The target is an N-acetyltransferase 9-like protein from Mortierella, possibly a single domain of it: MRTNERTVLVGDKCVLVPYLKRHVDHYNKWMQSPELLEMTASEPLTLEEEYEMQESWRVDENKCTFIILAKENPELEITAENALAQKMVGDVNLFFNDHDDPHSAEIEIMIAEPSYRRKGMGLEAIRMMITYAYESLGTKRITAKISTENEGSIQLFLTQLGFNQIGYSQIFEEVTLERILSSRSASPSPTKPSQDPTDENKGEAFQVEDNDGDFGQPVLTQARFETLELNPEDLDHN

The starting design is a 76-residue minibinder: MSEKEKARRELERAFISEITKLQARYDATQDMLDSPEGGKLSSAERQSLYRELKRLVKKMDRAREKFEARMEEFRQ

Predicted complex (target, then binder):
């Protein structure tokens, strides 16, 4: 997506960067792994095909892709100059594939490096992507399709990401999960309330019990991250 | 209607639903390629739509394979 082609999101554990040509060789190696191909329901591509696919995704307004980089040195401050040097461990994607709802996206994530799985990397990356989608892309609904065999991911989405199950595919043996995105107060400092106490809009905009309520709108957190821009010379468009 | 027959009909209905959804996405993607707007796409953008068509055909084939495997239980 051209919208995010210079965008860097800096979290606590990960750095999200645009999918650039410098990433294609490593990405193609991941997509030769039978395990990762099965997990992502993908087909292997030649390296040349992978470069073509990267270019098509970069310009496709219906695909937003970030590469997930790991922050291995917590003492290093991430800057526009050093962000791309962090360790490549996966990707996170939004697909705007509902023609009837342009504000709805399907999220997909892959932590391709096994040593980075189950360490909160994916959770943070998903939260950052959801926050970015709401704030910068106007996204109001996110869906996820998860195999019934992946109980860990299903529980993560239901209990920590504020998704609710809305469907099941008997043919594909997968659940469809949904999160409706709602605004959060952007005023973190204690601003003086107006004299007009409309008070009873104590919207729990950021605090929702999502146990059984099915309308448990998760205030489960916008991710805290910093936004940087890459230098244009680092975009490696060819 | 027996429980076996009811389960078979549920599976048939689920299959038709999945195929119908996938076909609708295929048709929408093909319509975009065939439209005047499709004629203005770059080579990279057009290639993205061709990959989506191929992906949808593969997914329909996977749905047929899964359906036939499950239907074998009902051919007794």

The site includes a target helix bearing M53, E55, S56 and V59, a nearby loop bearing E43, and the strand and loop from S169 to F172. The binder meets it with helices 1 and 3. All structures and binding effects here are computed, and none is measured. Each candidate adds mutations to the current lead, initially the starting design, and is compared with it.

## Candidate 1

Problem: Binder E18, on helix 1, hydrogen-bonds to target S169 and packs against I171 and F172. Binder R51, on helix 3, rests on target M53. What does E18S+R51H do?

Solution: The candidate is a poorer predicted binder and is dropped. H51 still meets target M53, but the short S18 only grazes its former partners. That loss is a plausible cause, although neither mutation is tested alone.

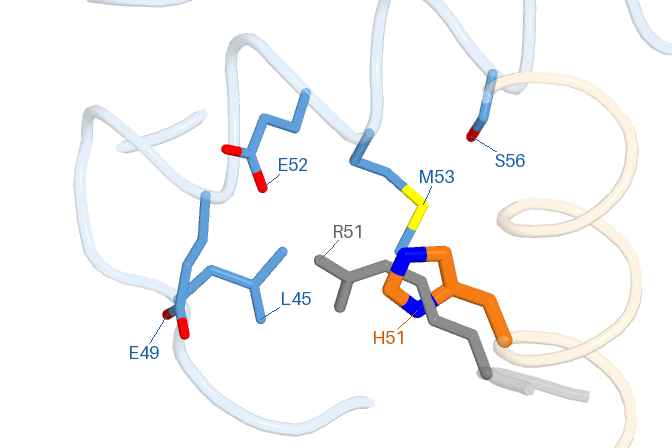
R51H is shown with target L45, E49, E52, M53 and S56, with the old side chain gray, the new one orange and target residues blue. These views use one predicted model apiece and draw its polar contacts as dashes; the text follows the consensus of the predictions, so the two can differ.

## Candidate 2

Problem: Binder Q47, on helix 3, has no stable contact with the target. How does Q47F fare?

Solution: It outperforms the starting design in silico and becomes the current lead. F47 lies against target E49, E52 and M53. The ring probably adds useful nonpolar contact with the methionine and the carbon stems of the glutamates.

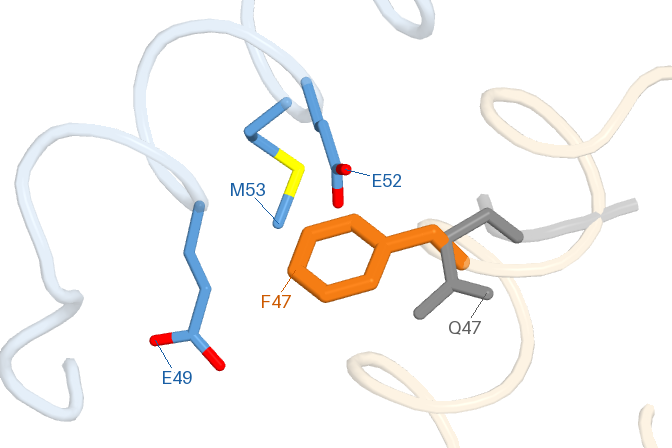
Q47F is shown with target E49, E52 and M53.

## Candidate 3

Problem: Binder K59, on helix 3, touches target F172 and sits near the like charge of K145. Does K59R change the ranking?

Solution: The ranking is about level, so K59 stays. R59 forms a salt bridge with target E174 while remaining against F172 and near K145. An exposed charge pair may gain little over contact with water.

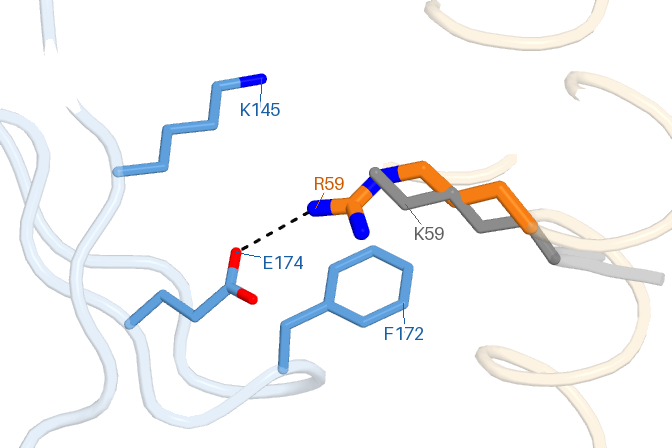
K59R is shown with target K145, F172 and E174.

## Candidate 4

Problem: On helix 3, binder K54 only brushes target E43, and binder R62 only brushes target A41. What follows from K54R+R62Y?

Solution: Predicted binding is much the same, and neither mutation is kept. R54 finds no lasting partner. Y62 packs against target F172, but binder K66 loses its contacts with target I171 and F172, so one contact may simply replace another.

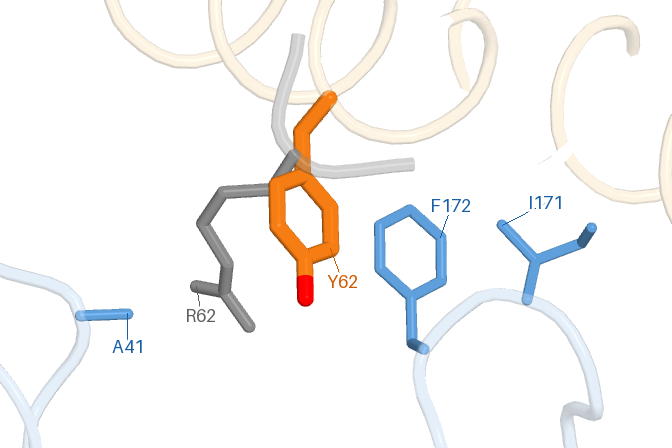
R62Y is shown with target A41, I171 and F172.

## Candidate 5

Problem: Binder A14, on helix 1, lightly touches target Q170 and I171. Binder A44, on helix 3, sits against target E55 and S56. What is the effect of A14W+A44L?

Solution: This candidate ranks far lower and is discarded. Its placement on the target is too uncertain for new contacts to be described. One or both larger side chains may not fit where alanine does.

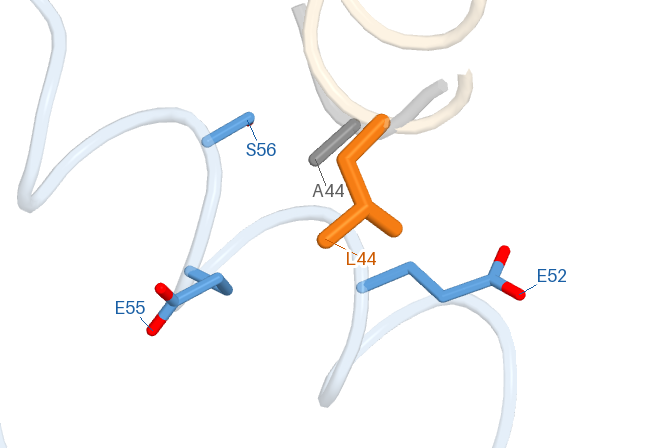
A44L is shown with target E52, E55 and S56.

## Candidate 6

Problem: On helix 3, binder K66 lies across target I171 and F172, and binder R70 hydrogen-bonds to the backbone of target Q170. How does K66P+R70Q compare?

Solution: It underperforms in silico, leaving the current lead in place. P66 touches only target I171, and Q70 hardly reaches Q170. Binder L22 also loses target F172, while binder R51 gains a hydrogen bond to the backbone of target E43. Proline lacks the backbone NH a helix needs and may distort this one, though its effect is not isolated.

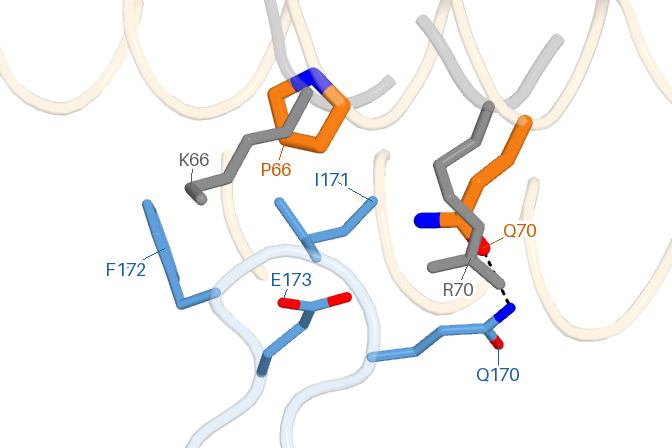
K66P+R70Q is shown with target Q170, I171, F172 and E173.

## Candidate 7

Problem: On helix 1, binder E10 grazes target Q170, and binder A28 has no regular partner on the target. Where does E10N+A28R rank?

Solution: It ranks higher, and both mutations join Q47F in the current lead. N10 still only grazes target Q170, whereas R28 reaches target H99. That contact may help, as may the added net positive charge against an acidic target, but the credit cannot be divided between the mutations.

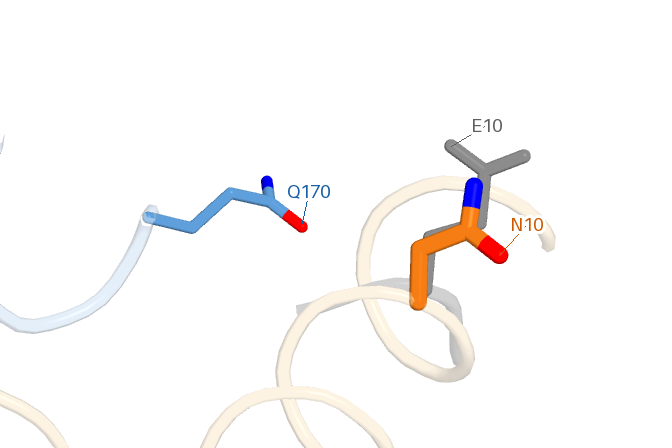
E10N is shown with target Q170.

## Candidate 8

Problem: Binder S48, on helix 3, hydrogen-bonds to target K63 in the current lead, having paired with target D60 at the start. What happens with S48G?

Solution: The result is a better predicted binder, which becomes the current lead. G48 makes only glancing contact with target S56, and binder A44 no longer packs against that serine. These contacts do not explain the gain. Removing the side chain might let the helices settle together more comfortably.

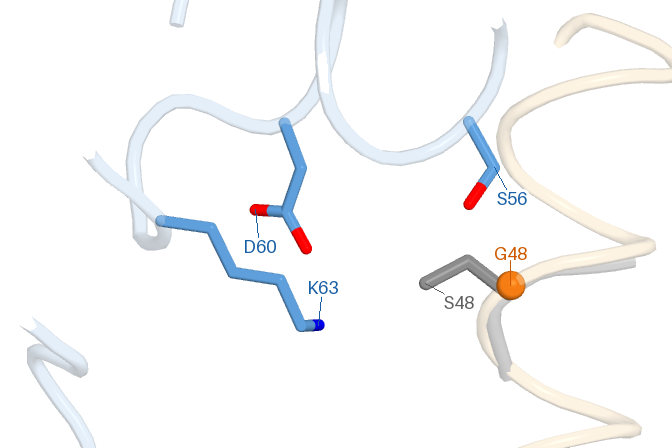
S48G is shown with target S56, D60 and K63.

## Candidate 9

Problem: Binder E45, on helix 3, rests against target V59. What does E45Y bring?

Solution: The two designs perform comparably in silico, so E45 remains. Y45 packs against target V59 and D60 and hydrogen-bonds to D60, while binder A44 gains a backbone hydrogen bond to target S56. The new bonds may only repay the cost of displacing water.

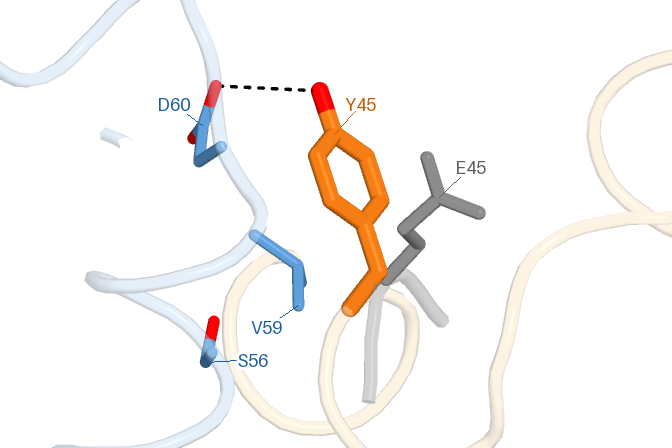
E45Y is shown with target S56, V59 and D60.

## Candidate 10

Problem: Binder E18 hydrogen-bonds to target S169 and touches I171 and F172. Binder K58, on helix 3, packs against target E43 and forms a salt bridge with it. How does E18M+K58L perform?

Solution: The pair makes a poorer predicted binder and is set aside. M18 and L58 preserve the packing but lose the hydrogen bond and salt bridge. New contacts from binder A44 and R62 to target S56 and F172, respectively, do not compensate. At least one of the lost polar interactions probably matters.

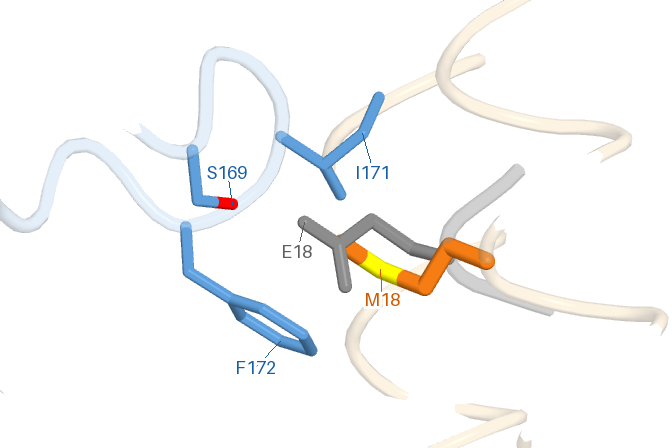
E18M is shown with target S169, I171 and F172.

## Candidate 11

Problem: Binder K59 still lies against target F172 and near K145. What does K59R do now that the current lead also carries E10N+A28R+S48G?

Solution: Again the ranking hardly moves, and lysine is retained. R59 keeps the contact with target F172, pairs with E174 and this time avoids K145. The nearby like charge therefore seems to cost little.

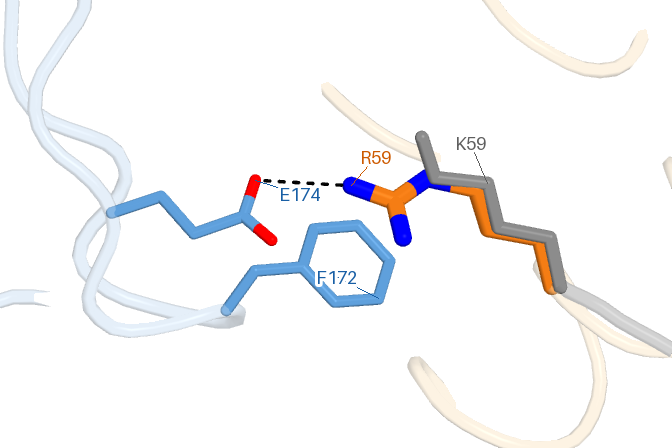
K59R is shown with target F172 and E174.

## Candidate 12

Problem: Binder R51 packs against target M53. What is the outcome of R51Y?

Solution: Predicted binding is essentially unchanged, and the mutation is not adopted. Y51 touches target E43, L45 and M53 and hydrogen-bonds to the E43 backbone. Every residue tried here reaches M53, and why the extra contacts bring no gain is unclear.

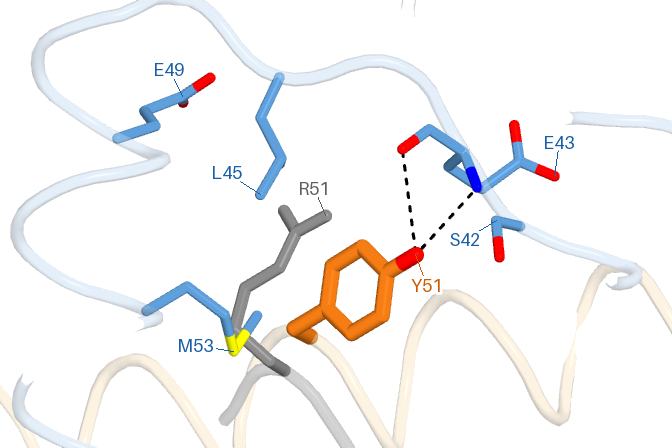
R51Y is shown with target S42, E43, L45, E49 and M53.

## Candidate 13

Problem: Binder E45 meets target V59, and binder K59 meets target F172 near K145. What does the combination E45Y+K59R do?

Solution: It ranks alongside the current lead, which stands. Y45 packs against target V59 and D60, now without its hydrogen bond, and R59 again pairs with target E174. Two individually neutral mutations show no sign of reinforcing each other.

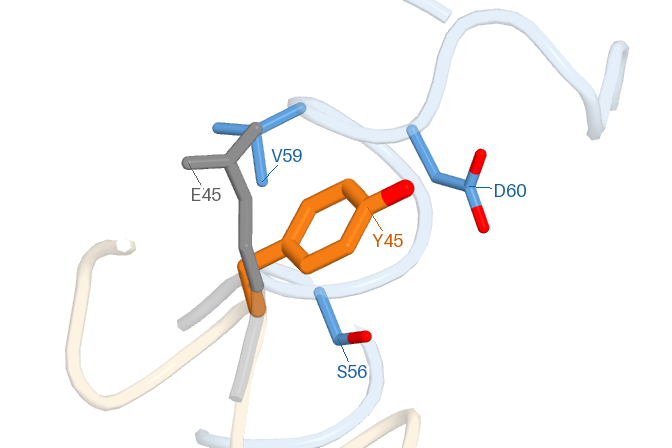
E45Y is shown with target S56, V59 and D60.

## Candidate 14

Problem: Binder F15, on helix 1, packs against target I171. How does F15Y compare?

Solution: It is about as good a predicted binder, and F15 is kept. Y15 makes the same contact with target I171. The shared ring likely does the work, as the hydroxyl finds no hydrogen-bond partner on the target.

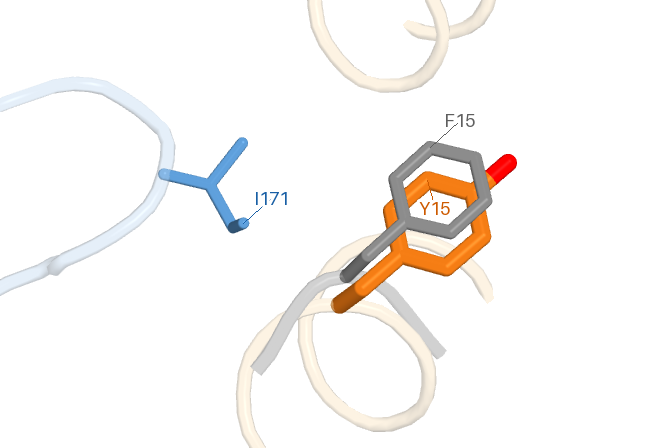
F15Y is shown with target I171.

## Candidate 15

Problem: Binder R70 hydrogen-bonds to the backbone of target Q170. What results from R70M?

Solution: There is no clear difference in silico, so R70 stays. M70 gives up the bond and packs against target I171 and E173, which may be an even trade. This makes K66P the stronger suspect in candidate 6, although R70Q is never tested alone.

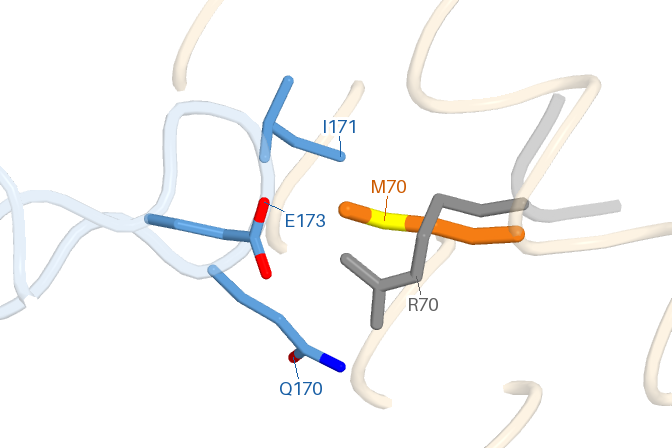
R70M is shown with target Q170, I171 and E173.

## What the target wants

The best design overall is candidate 8, which carries E10N+A28R+Q47F+S48G and ranks far higher than the start, with a confidently modelled interface: MSEKEKARRNLERAFISEITKLQARYDRTQDMLDSPEGGKLSSAERFGLYRELKRLVKKMDRAREKFEARMEEFRQ

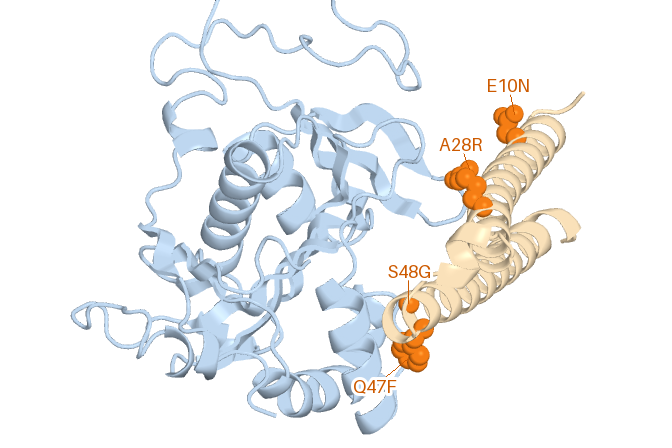
The final complex is shown with the target pale blue, the binder pale orange and the side chains that differ from the start as orange spheres.

The predictions favor a binder that covers two patches. Around target I171 and F172, binder F15, E18, K59, A63, K66 and F67 supply rings and carbon chains for packing, and either phenylalanine or tyrosine serves at position 15. At the target helix, the predictions favor an aromatic ring at binder position 47, against target E52 and M53, and glycine over serine at position 48.

Evidence from paired mutations supports keeping binder E18 for target S169 and binder K58 for target E43. It also supports N10 together with R28, which reaches target H99. Binder positions 45, 51, 59 and 70 tolerate the single substitutions tried, without a predicted gain.

The combinations to avoid are bulky residues at binder positions 14 and 44, proline at 66 with glutamine at 70, and either tested pair that replaces E18. Extra contacts alone do not guarantee a better predicted binder.